Fitting a minibinder to a helical face of a DUF222 protein

An oily patch ringed by charges asks two things of a binder: cover the nonpolar side chains, and give suitable partners to the polar groups that lose water along the way. That is the problem on this mostly helical face of a DUF222 domain-containing protein from Bacteria candidate phyla. Every structure and binding outcome here comes from computation, with nothing measured.

The target: MSAEERRVRWAVTGRTESPRDFRWAEQVARVEDAVVGGDATAMLRTWQAACLEALGSQQWEPMIAVGDAALRVGRATGFTIAFEAKARQAYHVALFRAHKQVSLEGIRRAAGGFDQVGDREVAEQALRLAQGLAERHGLGAPRLP

The 93-residue starting binder: SKSAKEKLKKLFEKFEGSDDFESGVREFLKGLSLDEVFEIFIELFDIIEESGDKKAIEFVIKFIEIADEFYAPDWIHEFAEFAKEIVYELSER

Folding the sequences together gives this model.
Amino acid sequence: MSAEERRVRWAVTGRTESPRDFRWAEQVARVEDAVVGGDATAMLRTWQAACLEALGSQQWEPMIAVGDAALRVGRATGFTIAFEAKARQAYHVALFRAHKQVSLEGIRRAAGGFDQVGDREVAEQALRLAQGLAERHGLGAPRLP
Amino acid sequence: SKSAKEKLKKLFEKFEGSDDFESGVREFLKGLSLDEVFEIFIELFDIIEESGDKKAIEFVIKFIEIADEFYAPDWIHEFAEFAKEIVYELSER
Repeated sequence: MSAEERRVRWAVTGRTESPRDFRWAEQVARVEDAVVGGDATAMLRTWQAACLEALGSQQWEPMIAVGDAALRVGRATGFTIAFEAKARQAYHVALFRAHKQVSLEGIRRAAGGFDQVGDREVAEQALRLAQGLAERHGLGAPRLP
Repeated sequence: SKSAKEKLKKLFEKFEGSDDFESGVREFLKGLSLDEVFEIFIELFDIIEESGDKKAIEFVIKFIEIADEFYAPDWIHEFAEFAKEIVYELSER
């Protein structure tokens, strides 16, 4: 879906009144459907659409979901290196948004994502960042598993 | 951190439009630990996401490209590539 098509749809429909106001969750579900269907072109297309919705949300939670979805697409297609890179990109956005929102849970979740793809140094840097943030805000430091 | 944001602001004000920009960024980065560089990149990302100022975004991209050439860690290179895509995707209308 192009940015122009998304912009026009938003202008016409506005926000939905449904109990699930997270458009990114619908797009992630379509990625999962494409994975079940085994259609590699659909997997790439739906993942890109989900990533765009997650970026537009300005929230960290969608970026974790998109990163996790990228890993599933990588396994399903065999393009593991390319989709691990996409997952790391999504986890970076999640980390930076979580830091801005003072979400220790979000930082921990992003660090878990980096650890999952073998980026231990980045995961450790994220947890050190969380420690400093927790001290500045009088919060408990995130625990390592 | 607030300190990282203030340091970036001073760098931008000192070297905006200057032929010395690359050398200024290199000297700035030499003064920082890798953890401090990480905090600087958090502030750069905030500028990309929140700023409508094309000039500020262009400054941020140039900073990231210089940092990518200066530092070896793979995450900086991946972020440099990703920052360009984020700018394109978020500015698409």

The binder's third and fifth helices lay nonpolar side chains over the target's H92, V93, L95, F96 and L129, while its acidic residues meet the target's R88, R97, K100 and R128. Each trial mutates the working design, the best binder so far, which is replaced only when a variant is predicted to improve on it.

Trial 1 makes I42->Q in the third helix, where the isoleucine rests against the target's F96, H99 and L129. The prediction is a regression from the working design. No reliable complex emerges, so the reason is uncertain, but in this background the amide may not repay the lost nonpolar packing.

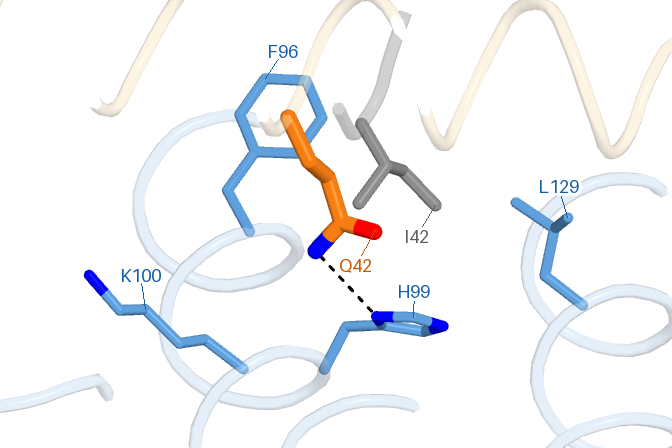
I42->Q, with the old side chain in gray, the new one in orange, and the target's F96, H99, K100 and L129 in blue. Throughout, dashed lines are the polar contacts of just the one model drawn; the text follows the consensus of the predictions, so the two can differ.

Trial 2 combines I66->V in the fourth helix with D74->R and F82->Y in the fifth. Only F82 has steady contacts, with the target's Q89 and V93. With these introduced, predicted affinity rises, and all three are kept. R74 forms a salt bridge with the target's D119 and lies against its R88 despite their shared charge. Y82 keeps the old packing, and V66 makes no lasting contact. The new charge pair is a plausible cause, though its effect is not isolated.

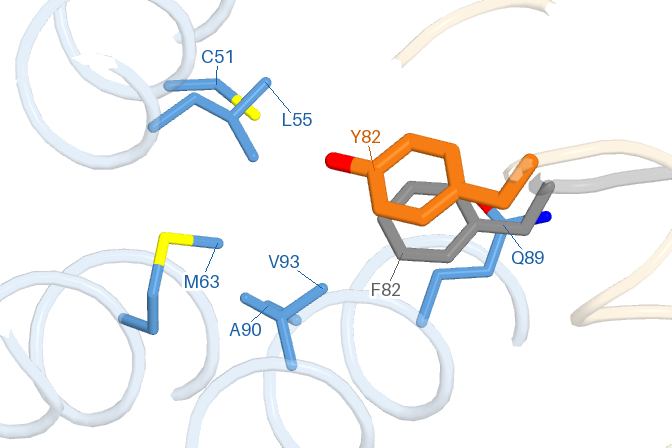
F82->Y, with target residues including L55, Q89 and V93.

Trial 3 tries I42->Q on this updated binder, where I42 touches the target's F96 and H99. As long as it is included, this binder is expected to underperform the working design. The pose is again uncertain, suggesting that the trial 2 mutations do not suffice to accommodate glutamine.

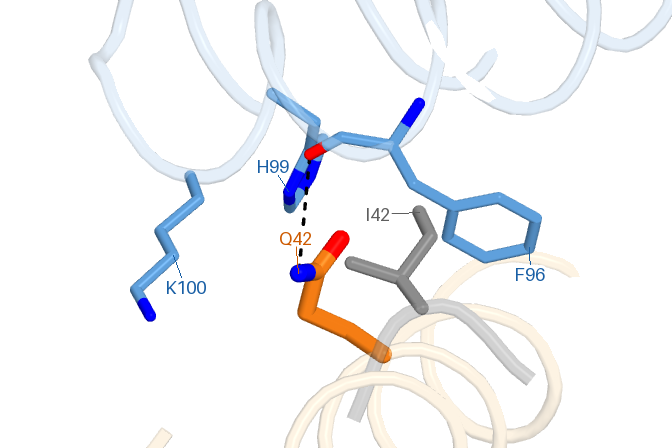
I42->Q beside the target's F96, H99 and K100.

Trial 4 pairs L34->Y with E49->Q, both in the third helix. The backbone of L34 hydrogen-bonds to the target's Q125, and E49 forms a salt bridge with its R97. This variant is predicted to be a far weaker binder, with no dependable pose. Glutamine lacks the charge that pairs with R97, but the bulky tyrosine could also be responsible.

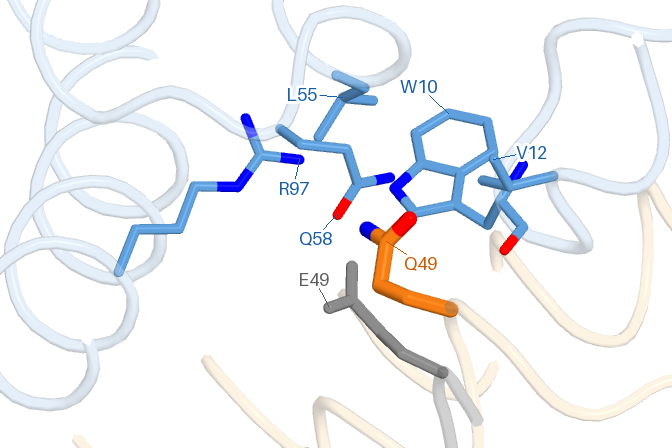
E49->Q, with target residues including L55, Q58 and R97.

Trial 5 makes D20->E, in a loop with no steady target contact, and L34->D, at the residue whose backbone bonds to the target's Q125. The modelled result is an improvement, and both mutations carry forward. D34 keeps that bond and E20 stays out of the interface. Elsewhere, the binder's F38 gains the target's H92, and the binder's E78 gains the target's A85. The helices may seat better, though neither mutation can be credited alone.

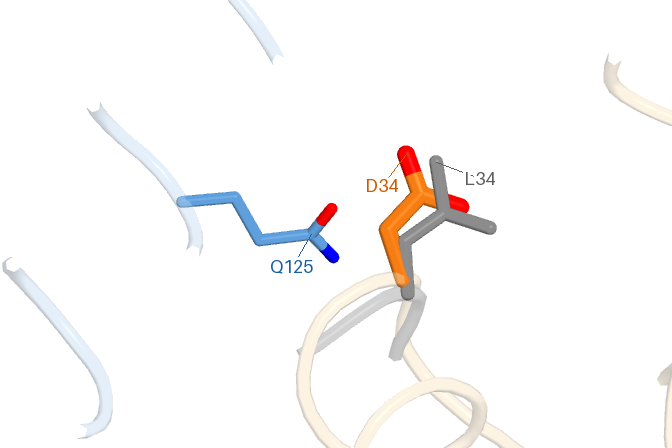
L34->D beside the target's Q125.

Trial 6 combines D35->E in the third helix with F79->H in the fifth. D35 hydrogen-bonds to the target's Q125, pairs with its R128 and touches its L129, while F79 leans on the target's F96. Computed affinity falls sharply. The complex cannot be modelled with confidence, and either the longer acid or the more polar ring could be the cause.

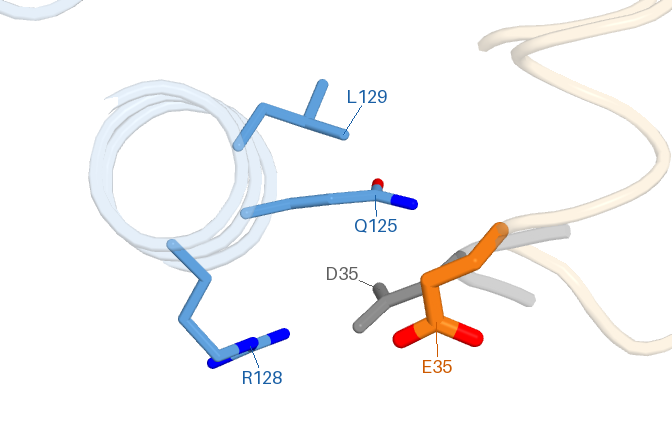
D35->E among the target's Q125, R128 and L129.

Trial 7 makes E39->D in the third helix, along with E49->L and R74->H. The old residues respectively touch the target's L129, pair with its R97, and pair with its D119 while lying against its R88. With these included, the binder is expected to fall far short of the working design. No trustworthy pose results. Removing charges from salt bridges on both helices is a likely cost, though the shorter acid at 39 may contribute.

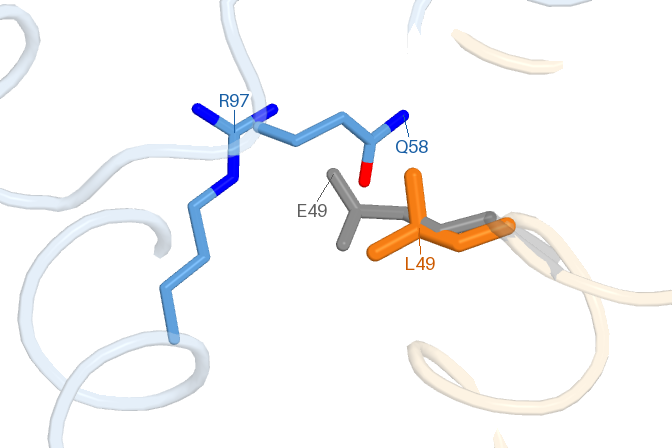
E49->L near the target's Q58 and R97, with the variant laid onto the earlier design's pose.

Trial 8 makes F79->W, enlarging the ring that sits on the target's F96. The variant is a weaker binder in the prediction. W79 reaches the target's H92 as well as F96, and the binder's W75 picks up the target's V122, but the binder's F38 loses H92. The larger ring may be crowding a neighbor, so extra contact need not mean a better fit.

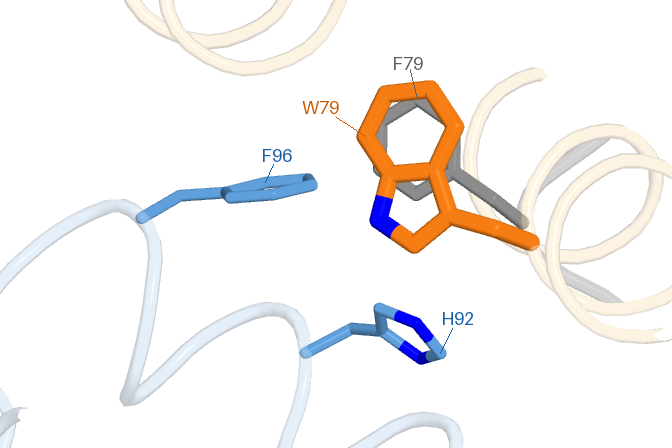
F79->W against the target's H92 and F96.

Trial 9 makes E78->A in the fifth helix. The glutamate forms a salt bridge with the target's R88, touches its A85 and Q89, and bonds to Q89 through the backbone. The prediction is a large regression. Alanine retains only packing with Q89. The binder's W75 gains the target's V122, but the binder's D35, F38 and Y82 each lose an interaction. The glutamate's charge and reach probably help position the wider interface.

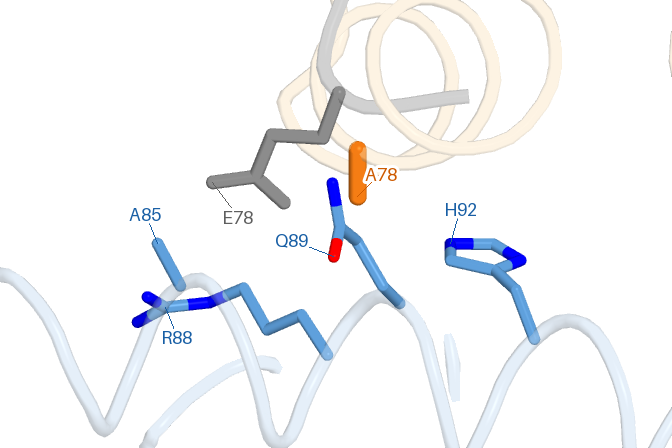
E78->A near the target's A85, R88, Q89 and H92.

Trial 10 joins I42->Q to G52->S. I42 contacts the target's F96 and H99, while G52 sits in a loop with no steady partner. Predicted affinity holds about level, and the working design stays as it is. Q42 hydrogen-bonds to the target's H99 and to the backbone of F96, still packing against that residue, and S52 finds no partner. Nearby packing rearranges, with both gains and losses. The amide's bonds may roughly offset what is given up.

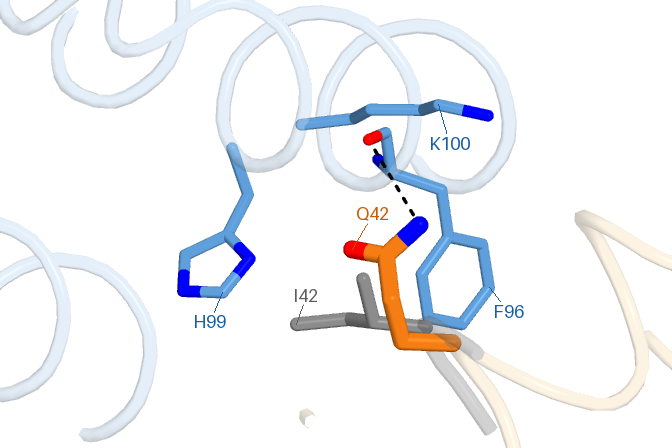
I42->Q with the target's F96, H99 and K100.

Trial 11 makes F79->H and A83->L in the fifth helix. F79 rests on the target's F96, and A83 has no stable contact. With both included, the binder is expected to underperform the working design. H79 hydrogen-bonds to the target's H92, and both new residues touch F96. However, the pose shifts, and the binder's D35 loses its hydrogen bond to the target's Q125, while the binder's F38 and E39 also lose contacts. The local gains seem to come at the third helix's expense.

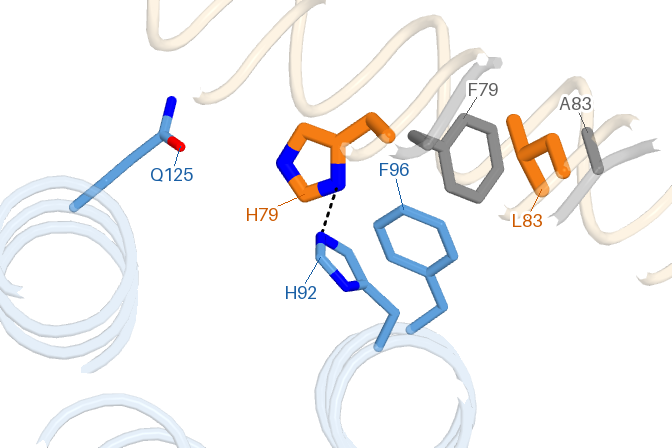
F79->H and A83->L near the target's H92, F96 and Q125, with the old binder laid onto the new pose.

Trial 12 makes D35->E alone, at the aspartate that engages the target's Q125, R128 and L129. This variant is modelled as a much weaker binder. The pose shifts, and E35 abandons those partners for the target's R136, while the binder's D34 and F38 lose Q125. The charge is unchanged, so the extra methylene probably spoils the geometry. This mutation could also account for trial 6.

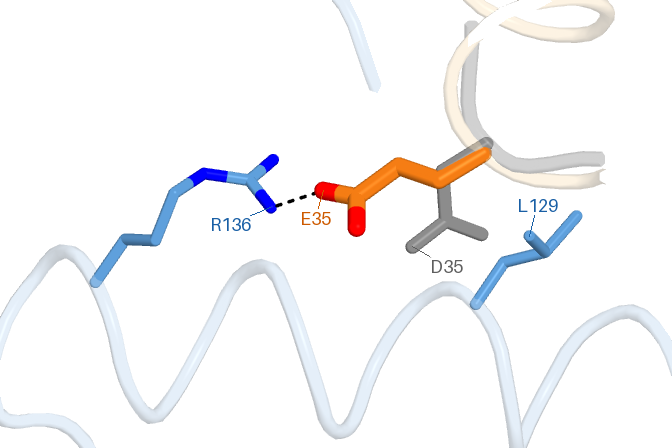
D35->E near the target's L129 and R136, with the old binder laid onto the new pose.

Trial 13 combines D35->E and E78->A, changing the acids that pair with the target's R128 and R88, respectively. The computed outcome is a severe regression, and no credible pose is found. Each mutation is costly alone, and together they probably unsettle both contacting helices.

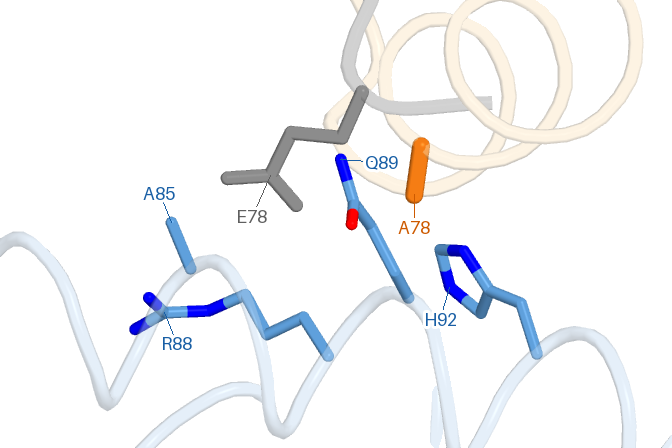
E78->A with the target's A85, R88, Q89 and H92.

Trial 14 makes P73->K in the loop before the fifth helix, where proline has no steady hold on the target. Predicted affinity rises, and the lysine joins the working design. K73 forms a salt bridge with the target's E121, and the binder's W75 gains contact with the target's V122. A long, positive side chain likely suits this acidic edge, where the binder's R74 already meets the target's D119.

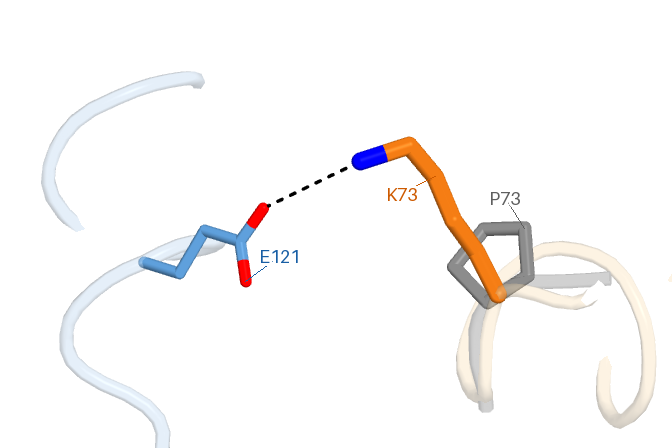
P73->K beside the target's E121.

Trial 15 makes I42->Y, replacing the isoleucine that lies against the target's F96, H99 and L129. With it included, the binder is expected to trail the working design by a wide margin. There is no reliable structure to inspect, but a rigid aromatic ring may be too bulky for this space.

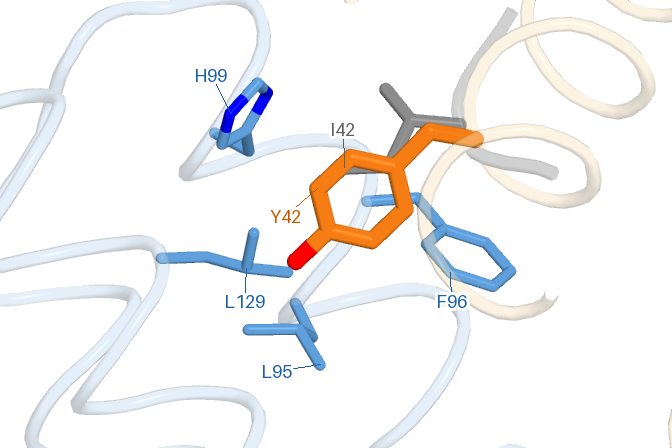
I42->Y among the target's L95, F96, H99 and L129.

Trial 16 makes G31->K at a loop position with no lasting target contact. The variant is about equal in predicted binding and is not kept. The lysine finds no partner either, which probably explains why the added charge matters so little.

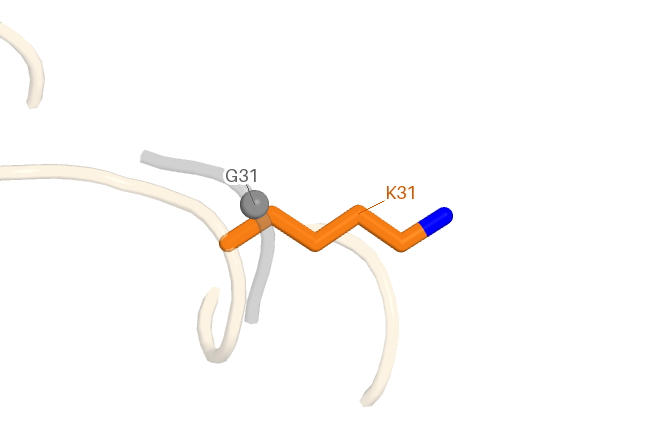
G31->K, with no target residue close enough to be drawn.

Trial 17 makes I42->Q in the binder that now carries K73, with I42 touching the target's F96, H99 and L129. The prediction is an improvement, and the mutation is kept. The pose shifts, and Q42 packs against F96 and H99 while hydrogen-bonding to H99 and the F96 backbone. The binder's F45 also gains the target's R97. Glutamine's value evidently depends on its background: the accumulated mutations may hold the binder where the amide can find partners, though the contacts do not establish this.

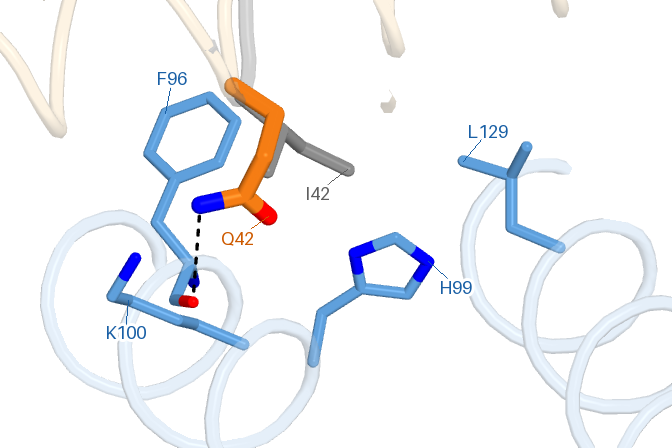
I42->Q among the target's F96, H99, K100 and L129.

The best design overall carries D20->E, L34->D, I42->Q, I66->V, P73->K, D74->R and F82->Y. It is predicted to bind far better than the start, with a confidently modelled interface.

Its sequence: SKSAKEKLKKLFEKFEGSDEFESGVREFLKGLSDDEVFEIFQELFDIIEESGDKKAIEFVIKFIEVADEFYAKRWIHEFAEYAKEIVYELSER

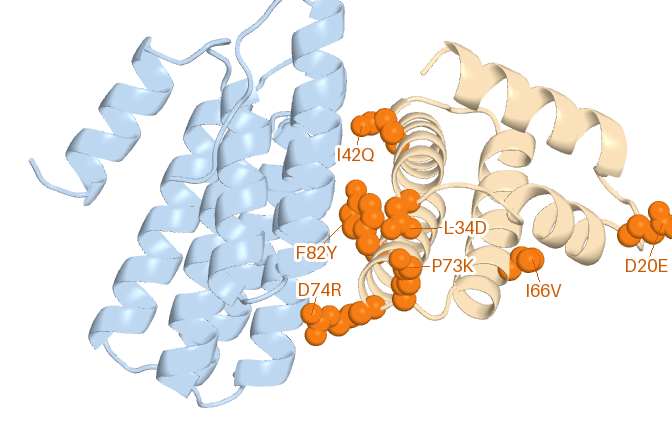
The final complex, with the target in pale blue, the binder in pale orange and the mutated side chains as orange spheres.

For this target, the predictions favor an aromatic center. The binder's F38, F41, F45 and F79 gather around the target's F96, while its W75 covers the target's H92 and V122, and its Y82 covers the target's L55 and V93. Binder position 42 suits isoleucine or, in the final background, a glutamine with its amide satisfied.

Around that center, they favor well-placed charges. The clearest cases are a short aspartate at binder position 35 for the target's R128, a glutamate at 78 for its R88, and a lysine at 73 for its E121. The binder's R74 pairs with the target's D119, its E49 with the target's R97, and its D46 and E50 with the target's K100, though none of these is tested alone. The predictions argue against lengthening the acid at binder position 35, trimming 78 to alanine, or forcing tyrosine into 42 or tryptophan into 79.